Recognition of CheW by a helical minibinder

A glycine at the start of a strand in CheW, a bacterial chemotaxis protein, offered its bare backbone to a designed partner of 67 residues. Around it lay a largely nonpolar surface of strands, loops and a C-terminal helix. All structures and outcomes described here were computed, and none was measured.

The target sequence was: MTDSRLISFHVGDCDFAVPLSEIREIVAAVSVTPVPDGRLPLEGLMVYRGGQALPVFSLLGALGRDSESGGSLIVVSELGPAFVGFRVEGIGGVVDGVQGDRLDEYHGELKGRAGAIEGTFESGDRSMIVLSLSAVFQEVVR

The starting binder was: SLRERILRALENYFEDPYGPDALDDDDFDPESPRAASFPPFRQLSSPAEKRQFFRTFRDFIRFLARQ

Computed backbone of the complex, before any changes:
């Protein structure tokens, strides 16, 4: 994680913080169509801006948790030559001043895919899991 | 692998209604009566949008295949 401003998201019982620079935009989850024989982390396909196909992934599923995703929002990221969406339940806010070398080590259950997780920090009464969406996606396509 | 399962599911989603070479068919007509067999096309109102969806869908599949 470089010196970038973060934005936080609520997903299930987790709060994630990701580089703002990785976020192209956040859109409503409208008509996400399941793919037959698709499996987590792939939730389906959505029509994105101008007719583009947007594959939508479960963020928790990509990190190894076998849980049903919910939420009304899709975080859109440009990953390589493609746009990819991640479904989230809510937006926390922009977080400044987070330094990678001051993060606590992550000890939760997502540890098996810990290559994407940089660490954690406390914000108010919440513990935030710092990760990169590009690193999350690399775990999916590995 | 997870990538291979995702890739196969996406390929089958398009190829089941249209045949095994459909993703490589540059002459595929999204306005043909058969195009309604692909549910995402039912959400689109214009030929240009359907062609854009097909191209970007195929581009993503090709991107996954190269990983």
């Amino acid at each position: 994680m470089t010196d970038s401003r973060l934005i936080s998201f609520h997903v299930g019982d987790c709060d994630f913080a990701v580089p703002l620079s990785e976020i192209r935009e956040i859109v409503a989850a409208v008509s996400v169509t399941p793919v037959p024989d698709g499996r987590l982390p792939l939730e389906g396909l959505m029509v994105y801006r101008g007719g583009q196909a947007l594959p939508v992934f479960s963020l928790l599923g990509a990190l190894g948790r076998d849980s049903e995703s919910g939420g009304s929002l899709i975080v859109v990221s440009e990953l390589g030559p493609a746009f990819v969406g991640f479904r989230v339940e809510g937006i926390g806010g922009v977080v400044d001043g987070v330094q990678g070398d001051r993060l606590d080590e992550y000890h939760g259950e997502l540890k098996g895919r810990a290559g994407a997780i940089e660490g954690t920090f406390e914000s108010g009464d919440r513990s935030m899991i710092v990760l990169s969406l590009s690193a999350v996606f690399q775990e999916v396509v590995r | 692998s997870l990538r291979e399962r995702i890739l196969r599911a996406l390929e089958n989603y398009f190829e089941d209604p249209y045949g095994p070479d459909a993703l490589d068919d540059d002459d595929f007509d999204p306005e043909s009566p058969r195009a309604a067999s692909f549910p995402p096309f039912r959400q689109l109102s214009s030929p240009a949008e359907k062609r854009q969806f097909f191209r970007t869908f195929r581009d993503f599949i090709r991107f996954l295949a190269r990983q």

The binder laid its first helix along the target's V35 to L42 loop and its fourth across the strands, where binder F53 formed a backbone hydrogen bond with that glycine, G51. Each variant was built on the baseline, the best design up to that point. Substitutions always refer to the binder, and the residues they touched belong to CheW.

The first variant combined L2F, L10P, L64D and Q67V. L2 had touched the target's P41 and V140, L10 its V35 and L42, and L64 and Q67 its V141. In silico, this looked like a large downgrade. No reliable pose emerged, plausibly because proline disrupted the first helix and aspartate put a charge against valine.

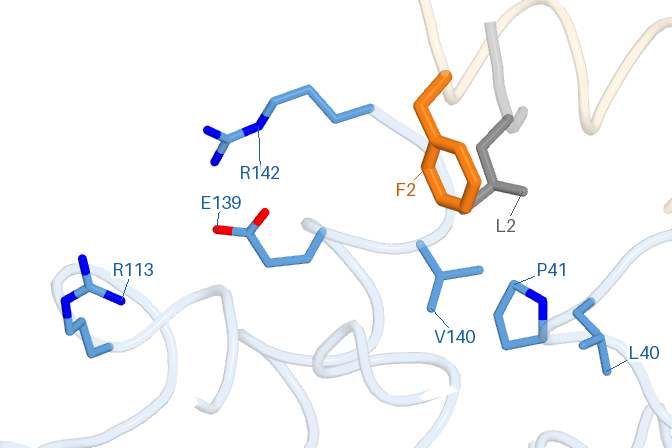
L2F near CheW P41 and V140, with the old side chain gray, the new one orange and target residues blue. Dashes in these pictures mark polar contacts in a single prediction; the text counts only contacts that most of the models share.

Next came Y13L, E31D, Q52R and F54N. Y13 had rested on the target's V35, P36 and L45, and binder Q52 on target G51 and Q52; the others had no lasting contact. The variant was predicted to bind about as well as the baseline and was not kept. Leucine held only L45, while arginine added a hydrogen bond to the target's G50 backbone, so losses and gains may have cancelled.

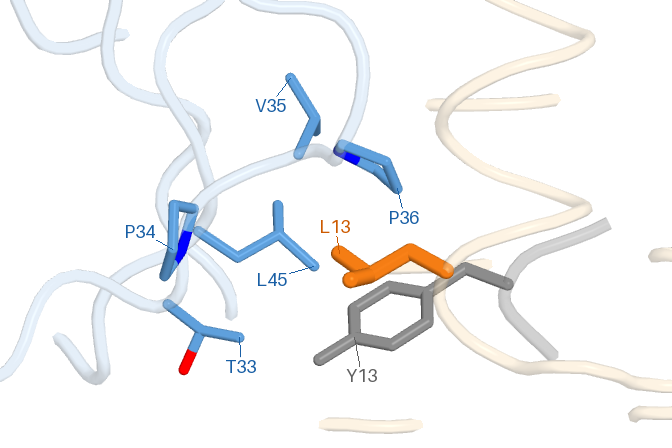
Y13L beside CheW V35, P36 and L45.

L44N, E49T and F53T altered the strand contacts. L44 had touched target V47, E49 had grazed G50 and G51, and F53 had nestled among L45, V47, G51, Q52 and A53. The modelled result was a far looser binder, with no dependable placement. Small polar side chains probably could not cover this nonpolar patch.

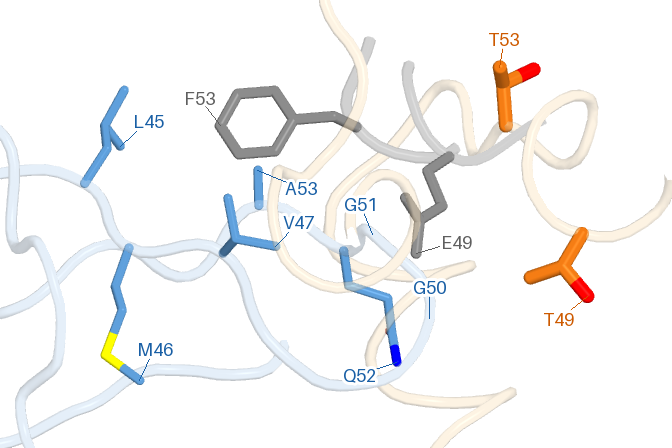
F53T and E49T, laid onto the earlier pose, near CheW L45, V47 and G51.

R3I, Q43H, F53S and T56Q followed. Besides F53, these replaced hydrogen-bonding residues: R3 had bonded to the target's V141 backbone, Q43 to T33, and T56 to the A53 backbone. With them applied, predicted binding was greatly reduced. The complex was left uncertain, and the loss of either the ring or the polar anchors could have been responsible.

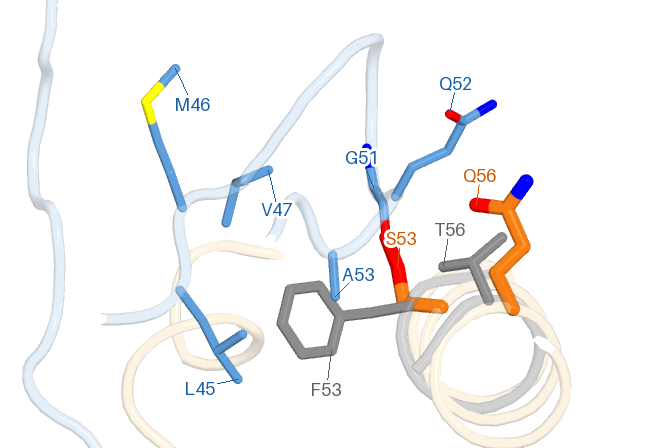
F53S and T56Q near CheW V47, Q52 and A53.

L2R, R5W and Y13L reworked the first helix, where L2 lay on target P41 and V140, R5 near the like-charged R39, and Y13 on V35, P36 and L45. Together they neither helped nor hurt computed binding, and the baseline stood. Arginine reached the target backbone at G61, A62 and E139 but approached the positive R113, while tryptophan spread over G38 to L42. A broader footprint brought no evident benefit.

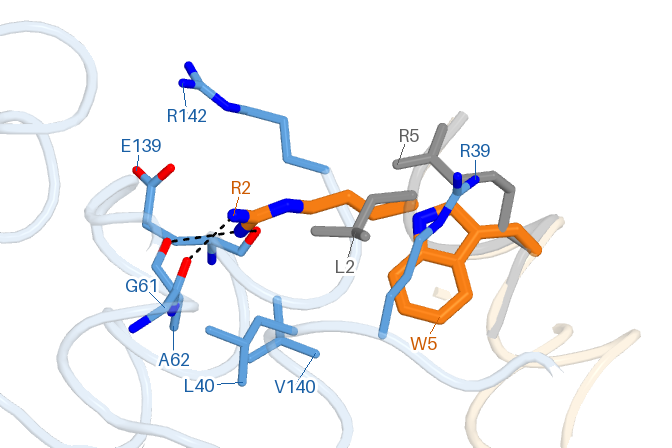
L2R and R5W near CheW R39, L40, E139 and V140.

L10N, Y13F and L64V changed the residues on target V35 and L42, on V35, P36 and L45, and on V141, respectively. The calculation indicated a large downgrade. Valine still reached V141, but phenylalanine kept only P36, asparagine lost steady contact, and binder I6 left L42. A polar amide seemed ill suited to the nonpolar face of this loop.

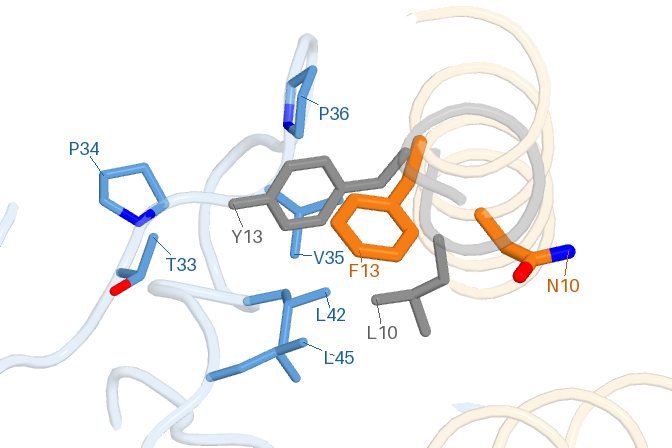
Y13F and L10N near CheW V35, P36, L42 and L45.

R3M, L10I and L64F replaced R3 and L64, both on target V141, and L10, on V35 and L42. The variant was expected to bind far worse than the baseline and found no convincing pose. All the new side chains were hydrophobic, so shape or the lost arginine may have mattered.

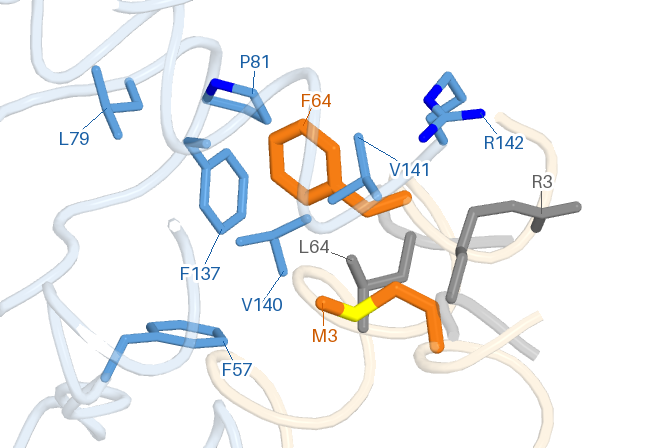
R3M and L64F around CheW F137, V140 and V141.

In L2E, F60A and F63P, the leucine had touched target P41 and V140, F60 had covered P55, F57, A82 and F137, and F63 had met P81 and F137. A much looser binder was predicted, and its position was unresolved. Removing both rings presumably uncovered F137, while proline could have distorted the fourth helix.

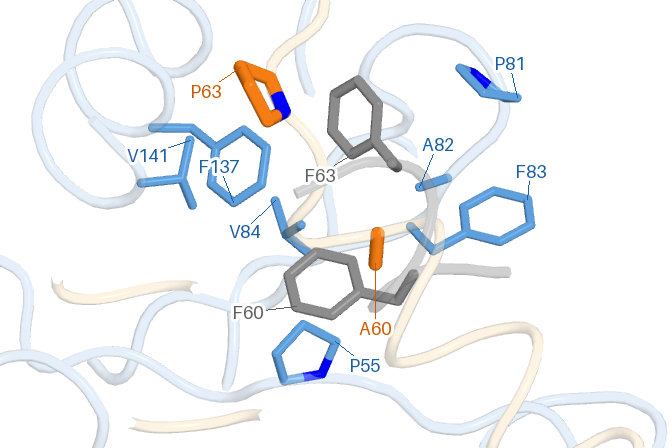
F60A and F63P near CheW P55, P81, A82 and F137.

R3E, R5K and F53L changed the residues at target V141, near R39 and beside G51, respectively. Modelled binding fell steeply, and no trustworthy complex formed. Leucine may have been a poor stand-in for a flat ring, although the charge reversal at position 3 was another possible cause.

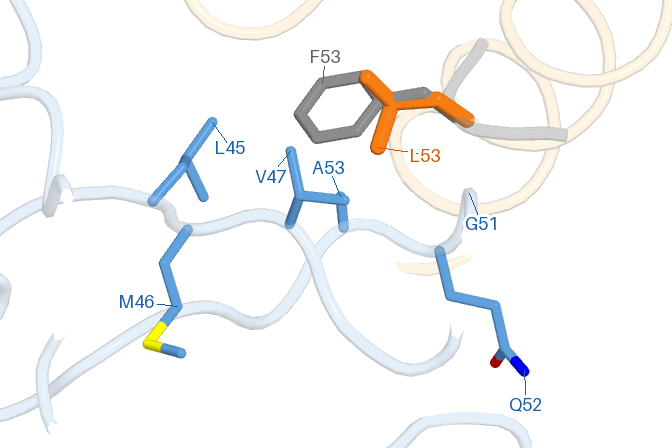
F53L among CheW L45, V47, G51 and A53.

E4R, N12R and Q52R introduced arginines. E4 and N12 had made no steady contact, and binder Q52 had lain on target G51 and Q52. The set helped predicted binding and became the baseline. R12 formed a salt bridge with target D37, R52 bonded to the G50 backbone, and R4 stayed free. Since Q52R had already appeared in a neutral variant, the salt bridge or the more positive overall charge was the likelier contributor.

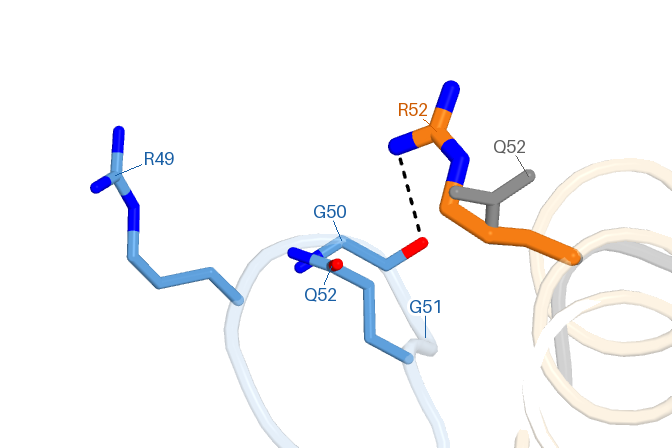
Q52R beside CheW G50, G51 and Q52.

Y13L, D24E, R42Q and F63W came next. Y13 had touched target V35, P36 and L45, F63 had touched P81 and F137, and the other two had no persistent partner. In silico this was an upgrade, and it was carried forward. Leucine and tryptophan kept those contacts, while binder R5 moved away from target R39 and took over the D37 salt bridge from R12. Relief of that repulsion may have helped, but no substitution could be credited alone.

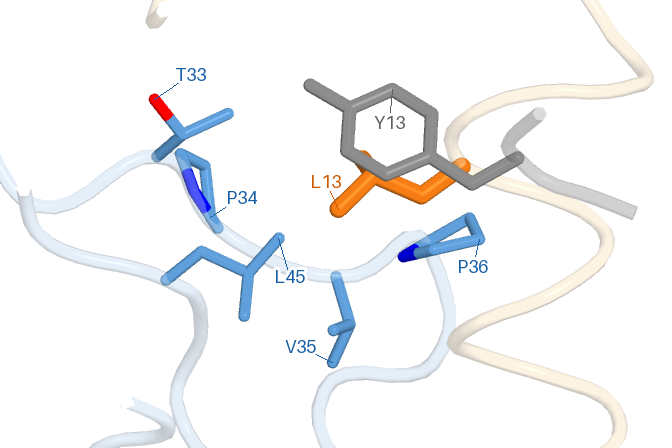
Y13L against CheW V35, P36 and L45.

L10W, R12Y and T56H placed rings where L10 had touched target L42 and L45, R12 had lain on P36, and T56 had bonded to the A53 backbone. This variant was computed to be a far worse binder. Tyrosine retained P36, but tryptophan made no steady contact, and histidine leaned on target Q52 without the hydrogen bond. Positions 10 and 56 may have had little room for bulk.

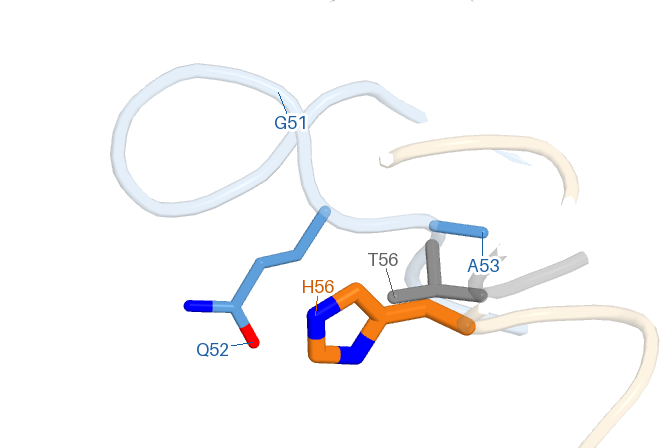
T56H near CheW G51, Q52 and A53.

Q43H, E49F and W63F were then evaluated. Q43 had bonded to the target's S31 backbone and touched V47, E49 had lain on G50 and G51, and W63 on P81 and F137. The prediction was a looser binder. Both phenylalanines kept their predecessors' partners, whereas histidine merely touched S31, suggesting that glutamine's reach and hydrogen bond had been useful.

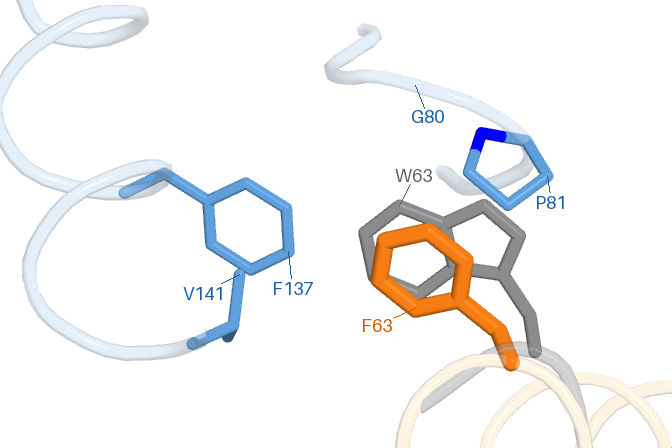
W63F beside CheW P81 and F137.

P17A, D21G and S37R affected residues with no steady hold on the target. With these applied, predicted binding was enhanced, and the variant became the baseline. The new residues also stayed clear of CheW, and binder L10 and L13 even lost some packing, so contacts did not explain the gain. An effect on the binder's fold or charge was possible.

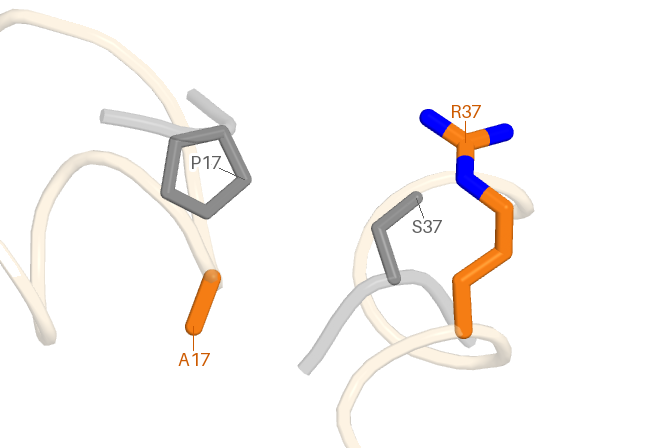
P17A and S37R, with the old binder laid onto the new pose and no target residue close enough to draw.

Of L2V, D16T and E31D, only the first altered an interface residue, the leucine on target P41 and V140. Computed binding was neither helped nor hurt, and the baseline remained. Valine kept P41 but fell short of V140, a contact that appeared dispensable.

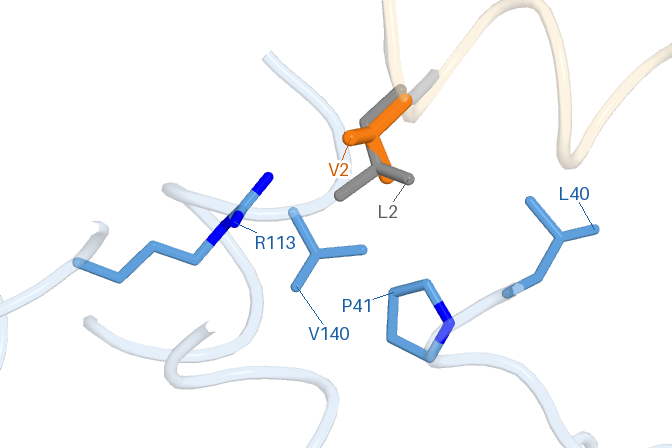
L2V near CheW P41 and V140.

R12M, R52Q, F53Q and L64Y replaced residues lying on target P36, on G51 and Q52, in the L45 and V47 patch, and on V141, respectively. The modelled outcome was a severe downgrade, without a credible pose. Binder Q52 had been workable at the start, making the polar residue at 53 or the bulkier one at 64 more suspect.

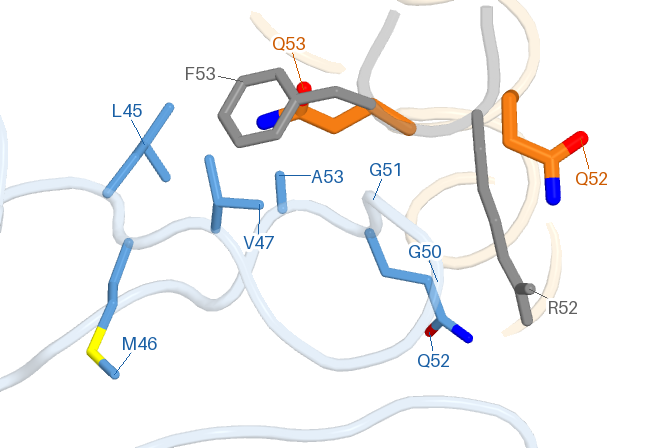
F53Q and R52Q near CheW L45, V47, G51 and Q52.

For F38Y, Q43M and E49D, the old residues had brushed target T33, touched V47 and touched G51, respectively. The variant was predicted to bind worse than the baseline. Tyrosine and aspartate preserved those contacts, while methionine traded V47 for S31. That shift may have been costly, though position 49 had again changed alongside 43.

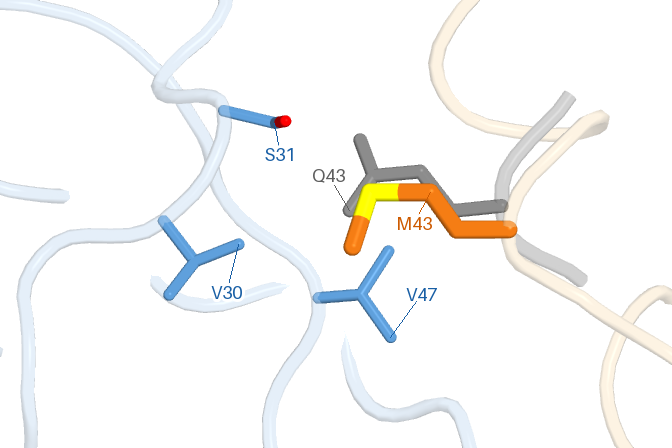
Q43M near CheW S31 and V47.

I6L, E31D and W63F followed. I6 had touched target L40 and L42, W63 had touched P81, F137 and V141, and E31 had been free. The resulting binder was expected to be about as tight as the baseline and was not adopted. Leucine additionally reached target F57 and V140, while phenylalanine gave up V141. Either ring therefore seemed adequate at 63, unless the leucine masked a loss.

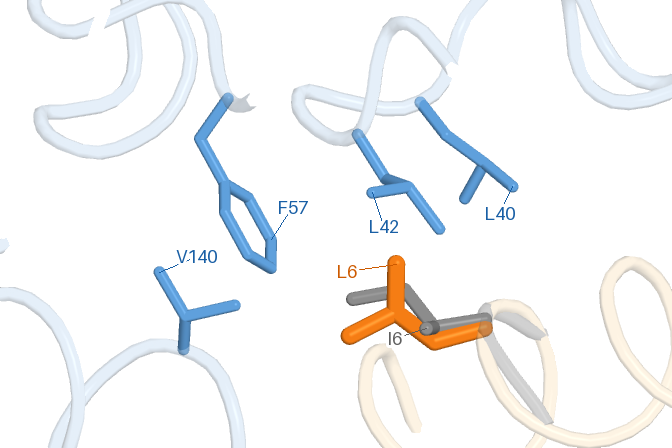
I6L among CheW L40, L42, F57 and V140.

L2F, L13K, Q43W and Q67R replaced residues on target P41 and V140, on L45, on V47 and at the fringe of V141, respectively. Predicted binding was reduced. The rings kept the old contacts and arginine gained hydrogen bonds to target Q138 and the V141 backbone, but lysine abandoned L45. Uncovering that leucine probably outweighed the new bonds at the edge.

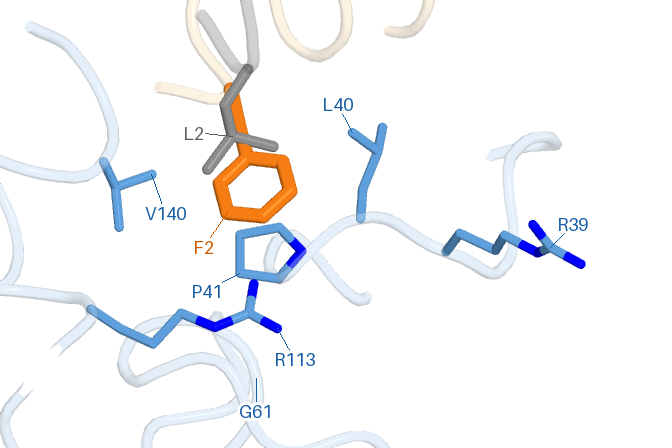
L2F near CheW P41 and V140.

The best design overall thus carried E4R, N12R and Q52R, then Y13L, D24E, R42Q and F63W, and finally P17A, D21G and S37R. It was predicted to bind far better than the starting design, with a confidently modelled interface.

Its sequence was: SLRRRILRALERLFEDAYGPGALEDDDFDPESPRAARFPPFQQLSSPAEKRRFFRTFRDFIRWLARQ

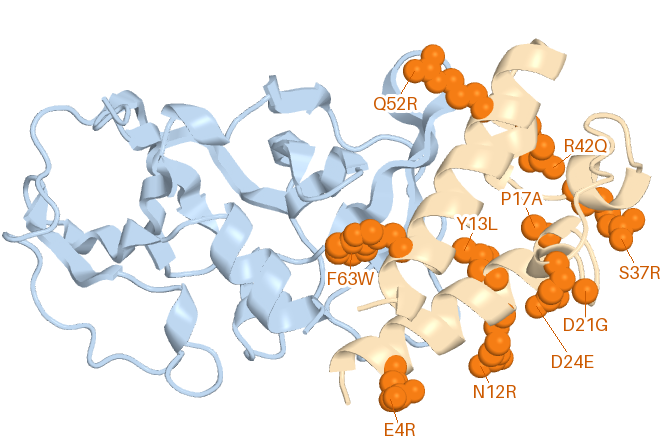
The final complex, with CheW pale blue, the binder pale orange and the substituted side chains as orange spheres.

The predictions favored a nonpolar core: binder F53 among target L45, V47 and G51, F60 and an aromatic residue at 63 against F137, L10 on L42, and L64 on V141. Leucine or tyrosine served at 13, and isoleucine or leucine at 6. Around this core they favored T56 bonding to the target's A53 backbone, R3 beside V141, Q43 and E49 along the strands, and a positive side chain at 5 or 12 within reach of target D37. Position 2 tolerated several side chains.

Every variant altering binder position 3, 10, 53, 56 or 64 fared far worse in the calculations, although substitutions always came in groups and individual blame remained an inference. The predictions argued against polar or charged residues on the nonpolar patches, prolines within the contacting helices, and extra bulk at 10, 56 or 64.